The surface this nanobody covered on the bacterial small ribosomal subunit protein bS6 comprised a glutamate-rich helix, the edge of the neighboring beta strand, and a helix and loop near the C-terminus. Every structure and binding effect described here was computed, not measured.

Target sequence: MRRYETIFIVRPNIAEDEIEAITGKATATIEGDGGIIFRINNWGLKKLAYLIKKESQGYYVYVDYAGVPASVAEIERIFRIDDRVLKYLTVKLSDSCDPEKVKEQLANAEPEAVPDDENIEDEESETANEE

Starting nanobody: QVQLVETGGGLVQAGGSLRLSCAASGSTLNIAVYGWFRQAPGKEREFVATIVKYGDETYYADSVKGRFTISRDNGKNMVYLQMHSLKPEDTAIYYCAADSQYYAGRFDYFAYWGQGTQVTVSS

In silico complex, binder last:
Amino acid sequence: MRRYETIFIVRPNIAEDEIEAITGKATATIEGDGGIIFRINNWGLKKLAYLIKKESQGYYVYVDYAGVPASVAEIERIFRIDDRVLKYLTVKLSDSCDPEKVKEQLANAEPEAVPDDENIEDEESETANEE
Amino acid sequence: QVQLVETGGGLVQAGGSLRLSCAASGSTLNIAVYGWFRQAPGKEREFVATIVKYGDETYYADSVKGRFTISRDNGKNMVYLQMHSLKPEDTAIYYCAADSQYYAGRFDYFAYWGQGTQVTVSS
């Protein structure tokens, strides 16, 4: 399996059961294809650097996982067609992932880092369809 | 700012059952994981169970597997610990915890804590 990070941004007025459905579908797709979820960060409601689908804020979710390219394609397809998803980005971290080694690294890491200062993936302008 | 308030503690006979509840308030959309922890007199606080807020992943300490069930109701911002087959060694203050980060299989990093609720199991 390969190692990926996916960030997705949802509309700011989303209900808890709606974000549960979006996030749950993504994690279920990854795990259903034999993938492993390592981390989920709910970075919360953030002001956007520019408007996306007429929204000035968005709710950010970060997922770090081992998976197959087919899972990435499917979760991005789901995000693309969901009007509640403002933007998504997946980065491949490595071509090969040993899940047990990653879990050992995460178990031994210092837990002091708070990744809500890690907003470097939001610089792209919106070029997709306006709804 | 997440606030957590536990309820449902009390005195119960060995072999009995008890259900703990935890109400979350504040920035609840920021929560990625809930947990239950406990601390017996003279001991360090220990992990009991965790559940992701959005998904099906749960973890249990070996000492409670098969007896305790963690669950949540995101519509009400509630998390629960259903306890069955209680033993005197389950006697502790039980704490609800939450964090904005979920790390699979890790339990030592939770930022938000309730004040705790006492569970006493008599023999």
């Amino acid at each position: 399996m390969r190692r990926y990070e996916t960030i997705f941004i949802v509309r700011p007025n989303i209900a808890e059961d709606e974000i549960e459905a979006i996030t749950g579908k993504a994690t279920a797709t990854i795990e259903g294809d034999g993938g492993i979820i390592f981390r989920i960060n709910n970075w919360g409601l953030k002001k956007l650097a520019y408007l996306i689908k007429k929204e000035s804020q968005g709710y950010y979710v970060y997922v770090d996982y081992a998976g197959v390219p087919a899972s990435v394609a499917e979760i991005e397809r789901i995000f693309r067609i969901d009007d509640r998803v403002l933007k998504y980005l997946t980065v491949k971290l490595s071509d090969s992932c040993d899940p047990e080694k990653v879990k050992e690294q995460l178990a031994n890491a210092e837990p002091e880092a708070v990744p809500d200062d890690e907003n470097i993936e939001d610089e792209e302008s919106e070029t997709a369809n306006e709804e | 700012q997440v606030q957590l308030v536990e309820t449902g503690g009390g005195l119960v006979q060995a072999g009995g059952s008890l259900r703990l509840s935890c109400a979350a308030s504040g920035s609840t959309l920021n929560i990625a994981v809930y947990g239950w922890f406990r601390q017996a007199p003279g001991k360090e606080r220990e992990f009991v169970a965790t559940i992701v807020k959005y998904g099906d992943e749960t973890y249990y300490a070996d000492s409670v597997k098969g007896r305790f069930t963690i669950s949540r109701d995101n519509g009400k911002n509630m998390v629960y610990l259903q306890m069955h087959s209680l033993k005197p060694e389950d006697t502790a203050i039980y704490y609800c915890a939450a964090d904005s980060q979920y790390y699979a299989g890790r339990f030592d990093y939770f930022a938000y804590w309730g004040q705790g609720t006492q569970v006493t199991v008599s023999s």

Numbering is sequential along each chain, with no antibody scheme. Edited residues belong to the binder, and the partners they touch belong to the target.

The first step was Glu57Asp/Ser100His/Tyr102Glu. In CDR2, Glu57 sat near the like-charged target Glu31, while in CDR3, Ser100 and Tyr102 paired backbone to backbone with Asn42 and Ile40. The modelled interaction got far weaker, and the nanobody could no longer be placed reliably. Putting a carboxylate where a ring had covered Ile40 may have disrupted the strand pairing.

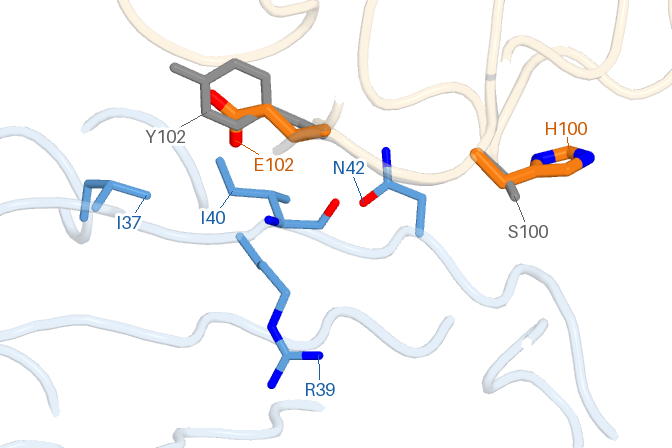
Tyr102Glu and Ser100His laid onto the starting pose near target Ile40 and Asn42, with old side chains gray, new ones orange and target residues blue. The close-ups each come from a single predicted structure, whose polar contacts are dashed; a bond that most other predictions lack is treated as absent in the text.

Next came Leu29Arg/Asp56Ser/Tyr103Arg. Leu29 in CDR1 lay against target Glu16 and Tyr59, Asp56 had no lasting partner, and Tyr103 rested on Arg39 and Leu106. The set was predicted to be helpful and became the running best. Arg29 kept leucine's contacts, reached Ile19 and hydrogen-bonded to the backbone of Pro12 and Ile14, while Arg103 bonded to the backbone of Glu110. Adding two positive charges and removing a negative one probably suited this acidic target.

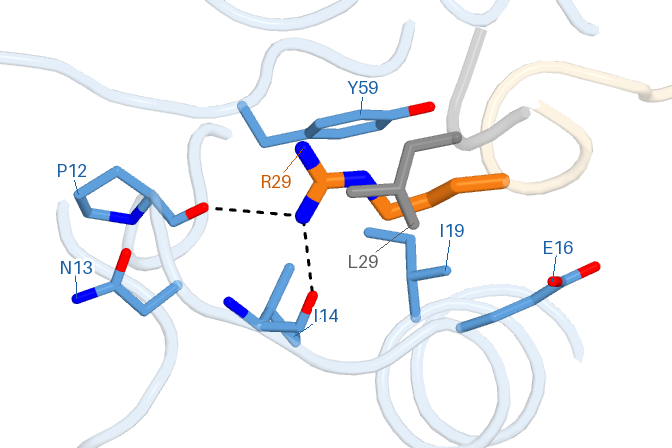
Leu29Arg among target Pro12, Ile14, Glu16, Ile19 and Tyr59.

Glu57Thr/Gly105Tyr/Asp108Ser altered the glutamate near target Glu31, a CDR3 glycine that grazed Ala107, and an aspartate with no regular contact. By the model, this variant was much less likely to bind. No dependable arrangement emerged, so crowding by the new tyrosine is only a guess.

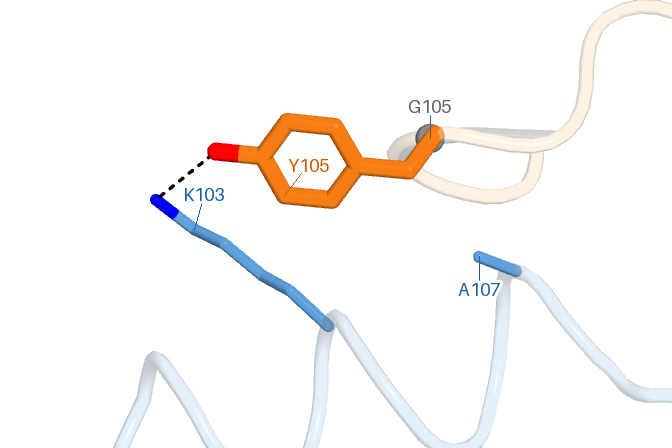
Gly105Tyr beside target Lys103 and Ala107.

In Thr28Ser/Arg29His/Tyr54Val, Thr28 had hydrogen-bonded to target Glu16, Arg29 had held the Pro12 loop, and Tyr54 had spanned helix and strand, touching Glu20, Thr23, Ile40 and Asn42. Together the edits were predicted to be harmless, but they were not kept. The bonds to Glu16 and the loop vanished, and Val54 touched only the helix. New contacts from binder Ala32 to Ile40 and binder Ser56 to Glu31 may have compensated.

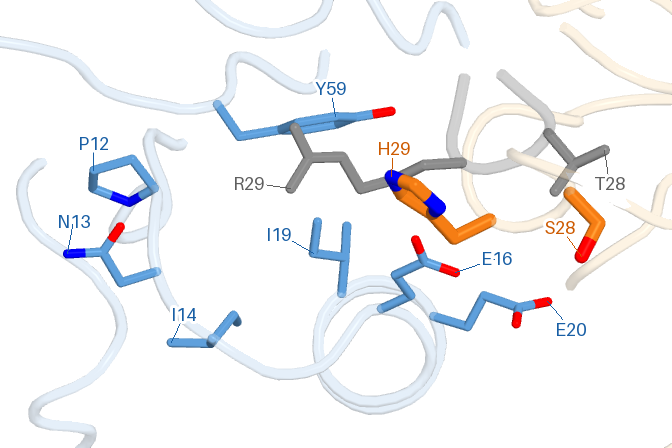
Arg29His and Thr28Ser near target Pro12, Ile14, Glu16 and Tyr59.

Asn30Leu/Tyr54Thr/Tyr109Phe replaced an asparagine hydrogen-bonded to target Tyr59, the helix-covering Tyr54, and a CDR3 ring lying on Pro111. This was computed to be strongly unfavorable. Phe109 stayed on Pro111, but Leu30 lost Tyr59 and Thr54 no longer reached the strand. Since a small residue at 54 had just been tolerated, losing the amide at 30 was a plausible cause.

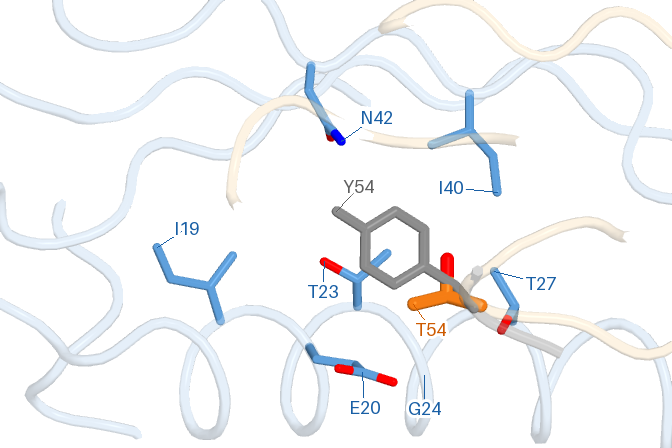
Tyr54Thr with target Glu20, Thr23, Thr27 and Ile40.

The following step, Thr28Ser/Tyr102Phe/Tyr109Trp, involved residues touching target Glu16, the Arg39 and Ile40 pair, and Pro111, respectively. The modelled interaction weakened greatly. Ser28 kept its hydrogen bond and Phe102 kept the strand pairing while adding Ile37 and Phe38, but Trp109 left Pro111. That loss or the missing hydroxyl at 102 may have mattered, though the contacts hardly explained so large a drop.

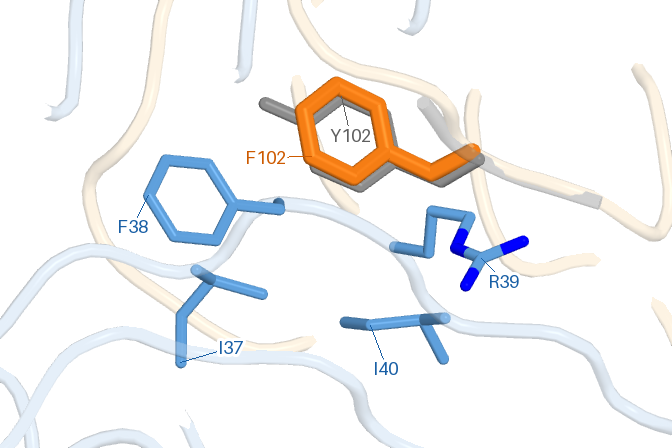
Tyr102Phe along target Ile37, Phe38, Arg39 and Ile40.

Asn30Thr/Asp108Leu changed the partner of target Tyr59 and the unengaged CDR3 aspartate. The pair was predicted to be very harmful. Thr30 retained the backbone bond to Asn42 but lost Tyr59, and Leu108 found no partner. As with leucine at 30, this suggested that asparagine's amide had the right reach and polarity for the tyrosine, although the edit at 108 could also have contributed.

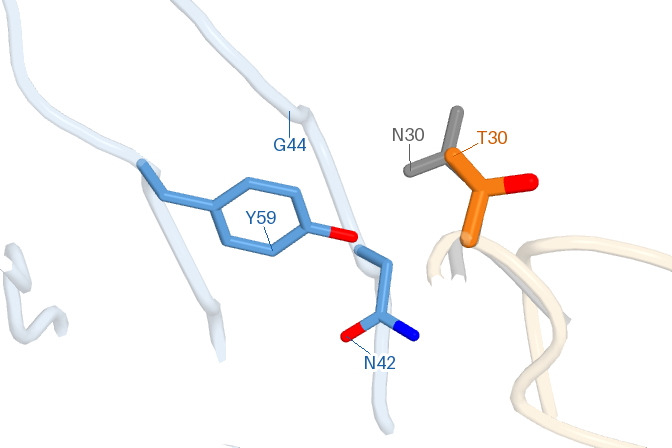
Asn30Thr near target Asn42, Gly44 and Tyr59.

Glu57Ser/Tyr109Arg exchanged the acid near target Glu31 and the ring on Pro111. The result was computed to be unfavorable. Ser57 hydrogen-bonded to Glu31, and Arg109 stayed on Pro111 while forming a salt bridge with Glu110. These attractive contacts did not explain the decline.

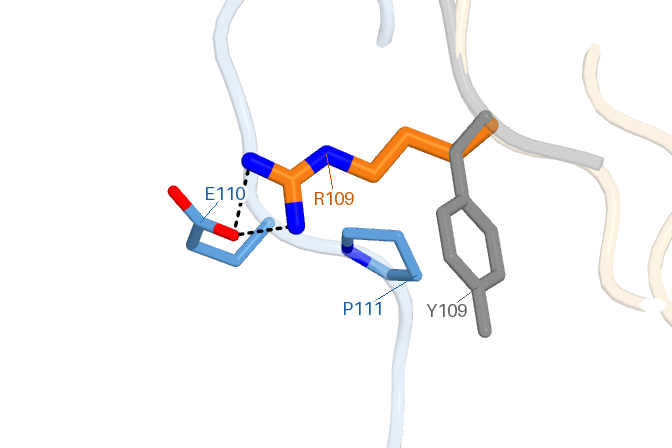
Tyr109Arg beside target Glu110 and Pro111.

Val52Pro/Glu57Ser/Tyr109Arg repeated those edits and added one at a CDR2 valine that only brushed target Ile40. The modelled interaction got stronger, and all three were carried forward. Pro52 had no steady partner and Arg109 lay on Pro111. Ser57 merely skimmed Glu31, which binder Ser56 now held through backbone and side-chain hydrogen bonds. Only the proline distinguished this step from the previous one, so it made the difference, perhaps by shaping CDR2.

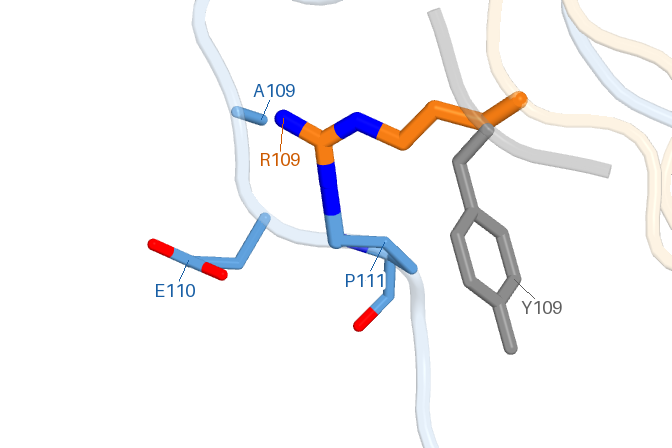
Tyr109Arg with target Ala109, Glu110 and Pro111.

Arg29Trp/Lys53Arg/Tyr102Lys acted on the arginine at the target's Pro12 loop, a lysine salt-bridged to Glu16, and the tyrosine covering Ile37 through Ile40. The variant was far less likely to bind, by the model, and had no trustworthy placement. As in the first step, a charged residue at 102 may have suited the largely hydrophobic strand poorly, though tryptophan's bulk at 29 was another candidate.

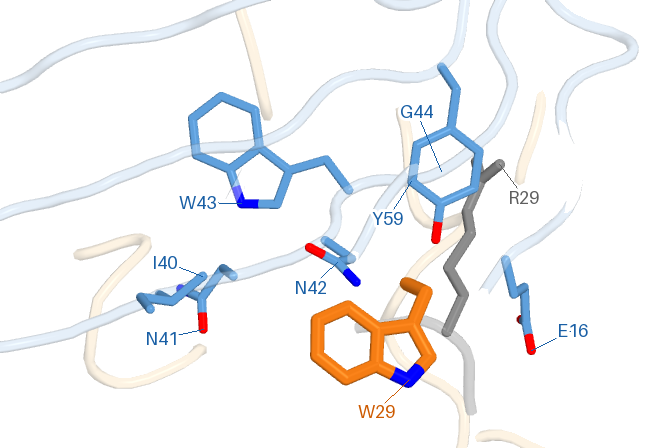
Arg29Trp near target Glu16, Asn42, Trp43 and Tyr59.

Then came Tyr54Leu/Gly55His/Ser57Lys. Tyr54 lay across target Glu20, Thr23, Thr27 and Ile40, while Gly55 and Ser57 had only glancing contact around Glu31. These edits were computed to be highly unfavorable. His55 bonded to Glu31 and reached Ile37 and Ile40, but binder Asn30 and Ser56 lost their backbone bonds to the target. A side chain at 55 may have wedged the loops out of position.

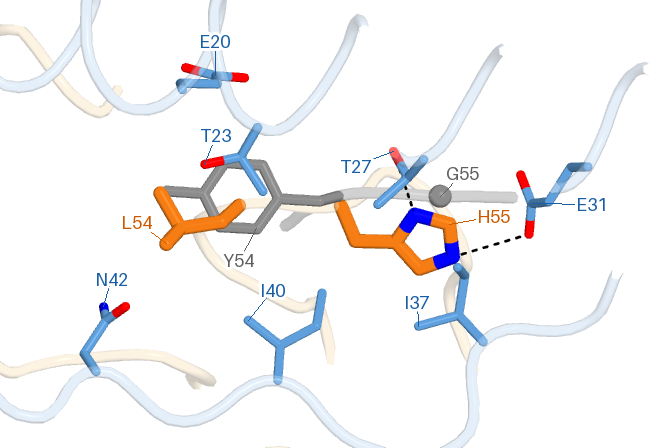
Tyr54Leu and Gly55His with target Thr23, Glu31, Ile37 and Ile40.

Before Ser56Asp/Gln101Glu/Arg103Tyr, Ser56 bonded to target Glu31, Gln101 leaned on Asn41, and Arg103 bonded to the backbone of Leu106, Ala109 and Glu110. The modelled interaction became much weaker. Glu101 stayed on Asn41, but Asp56 set a negative charge beside Glu31, and Tyr103 lacked arginine's backbone bonds. Making the binder more negative probably worked against it here.

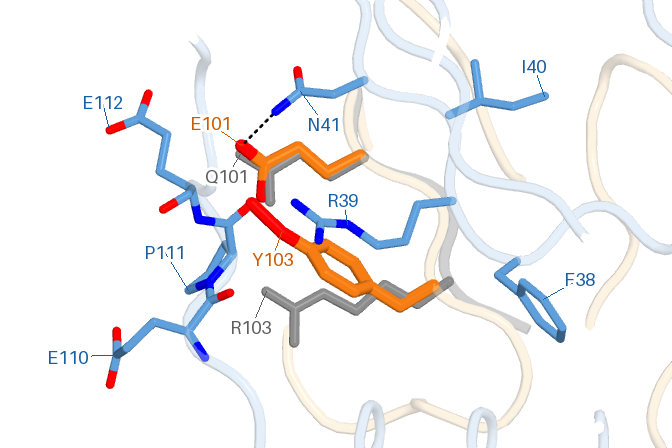
Arg103Tyr and Gln101Glu near target Arg39, Asn41 and Glu110.

Ile31Leu/Tyr54Asn/Gly105Asp changed a CDR1 residue with a backbone bond to target Asn42, the tyrosine on the helix, and a glycine without a steady partner. It was predicted to be harmful. Leu31 kept its bond, Asn54 gave up Thr27 and Ile40, and Asp105 touched target Lys103 but also approached Glu100. Lost packing and charge repulsion were both plausible costs.

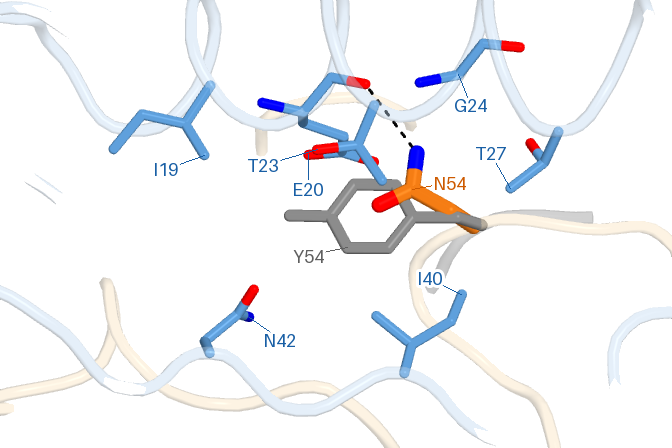
Tyr54Asn with target Glu20, Thr23, Thr27 and Ile40.

Ala104Val/Phe107Pro fell within CDR3, where Ala104 paired with the backbone of target Phe38 and rested against that residue, and Phe107 made no lasting contact. The pair was computed to be favorable and joined the running best. Val104 kept Phe38 and also reached target Lys103, while binder Lys53 gained a salt bridge to Glu20. Valine may have filled the space better, or Pro107, itself without a partner, may have stiffened the loop.

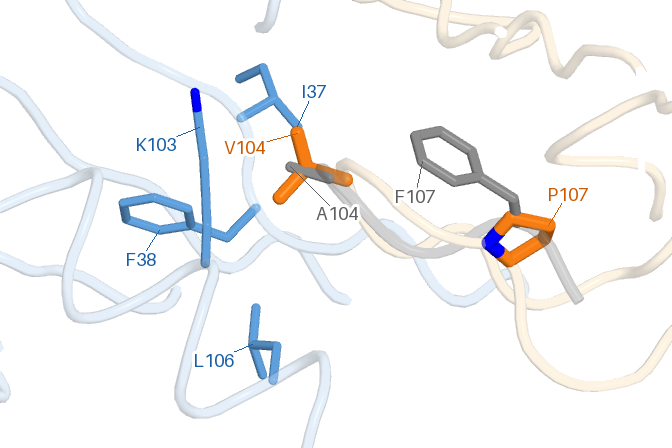
Ala104Val and Phe107Pro near target Phe38, Lys103 and Leu106.

Tyr54Trp/Ser100Gly/Arg106Lys involved the ring on the target helix, the serine paired with Asn42, and an arginine bonded to the backbone of Ala107. By the model, binding became less likely. Trp54 traded Glu20 for Gly24, Gly100 kept the pairing, and Lys106 had no stable contact. Glycine's flexibility or the loss of arginine's hydrogen bond could have loosened CDR3.

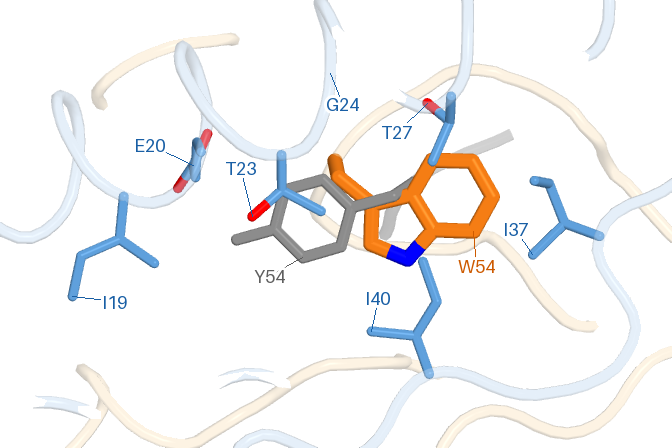
Tyr54Trp with target Thr23, Gly24, Thr27 and Ile40.

Ile31Thr/Tyr102Pro replaced residues that made backbone bonds to target Asn42 and Ile40. This step was predicted to be severely harmful, leaving no credible model of the complex. Proline has no backbone NH to donate, so it probably broke the pairing with Ile40 as well as removing the ring.

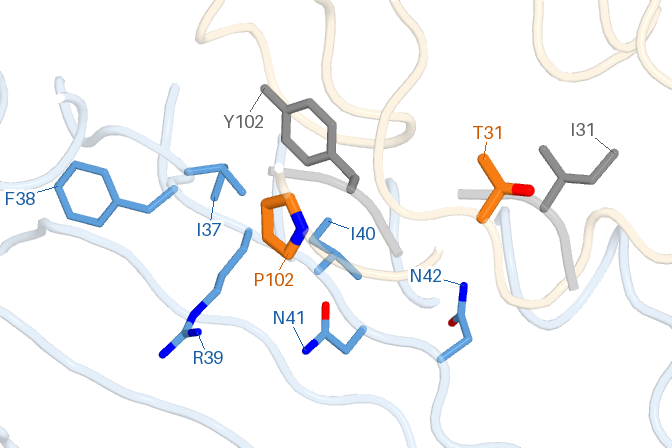
Tyr102Pro and Ile31Thr along the target strand from Ile37 to Asn42.

Tyr54Thr/Ser56Asp returned to the tyrosine spanning the target's helix and Ile40, and to the serine holding Glu31. The modelled interaction got weaker. Thr54 touched only Glu20, Thr23 and Gly24, and binder Lys53 lost its bridge to Glu20. Asp56 kept the backbone bond but again brought like charges together, a likely part of the cost.

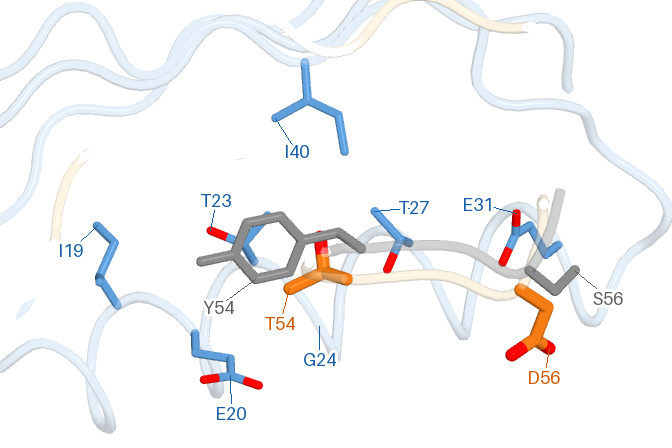
Tyr54Thr and Ser56Asp near target Glu20, Thr23 and Glu31.

In Ile31Arg/Ser56Gly/Arg103Ser, the old residues had engaged target Asn42, Glu31, and both Arg39 and Leu106, respectively. The combination was computed to be very unfavorable. Arg31 and Gly56 scarcely met the target, Ser103 kept only Arg39, and binder Arg29 lost its hold on Ile14, Glu16 and Ile19. The damage seemed to be spread over all three loops.

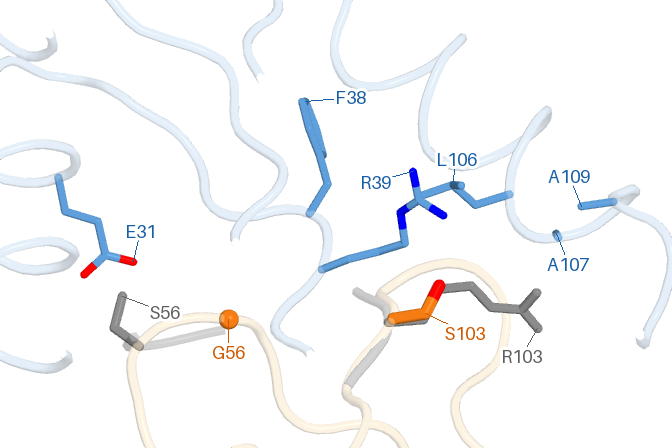
Arg103Ser and Ser56Gly with target Glu31, Arg39 and Leu106.

The best design overall carried Leu29Arg/Val52Pro/Asp56Ser/Glu57Ser/Tyr103Arg/Ala104Val/Phe107Pro/Tyr109Arg. Its modelled interaction was far stronger than the starting nanobody's, and its interface was predicted with confidence.

Final sequence: QVQLVETGGGLVQAGGSLRLSCAASGSTRNIAVYGWFRQAPGKEREFVATIPKYGSSTYYADSVKGRFTISRDNGKNMVYLQMHSLKPEDTAIYYCAADSQYRVGRPDRFAYWGQGTQVTVSS

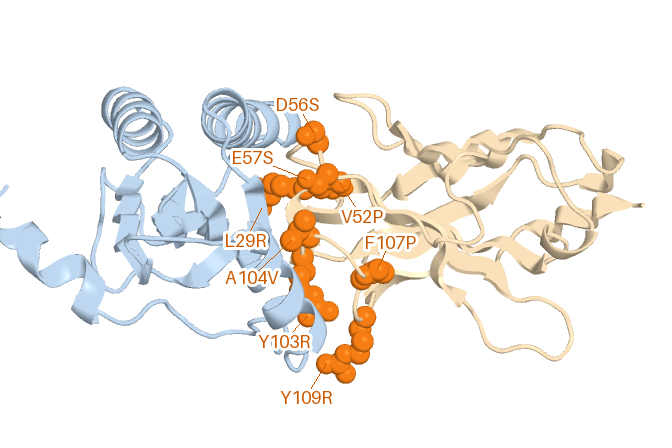
The whole final complex, with the target pale blue, the binder pale orange and side chains that differ from the start as orange spheres.

The predictions favored a binder whose CDR3 paired with the target's strand edge, through positions 100, 102 and 104 against Asn42, Ile40 and Phe38. That segment did best with tyrosine at 102, arginine at 103 reaching toward the C-terminal backbone, and a compact hydrophobic residue at 104. Every variant with a charge or proline at 102 lost its reliable placement, although each carried other edits.

Along the acidic helix, they favored binder Lys53 between target Glu16 and Glu20, and a small neutral hydrogen-bond donor at 56 facing Glu31. Tyrosine at 54 and arginine at 29 made broad contacts, though valine and histidine were tolerated there in one combination. Asparagine at 30 appeared to suit target Tyr59, and proline at 52 helped without a contact of its own. The predictions argued against acids at 56, side chains on the glycines at 55 and 105, and trusting a new hydrogen bond or salt bridge by itself, since several variants gained one and were still computed to bind less well.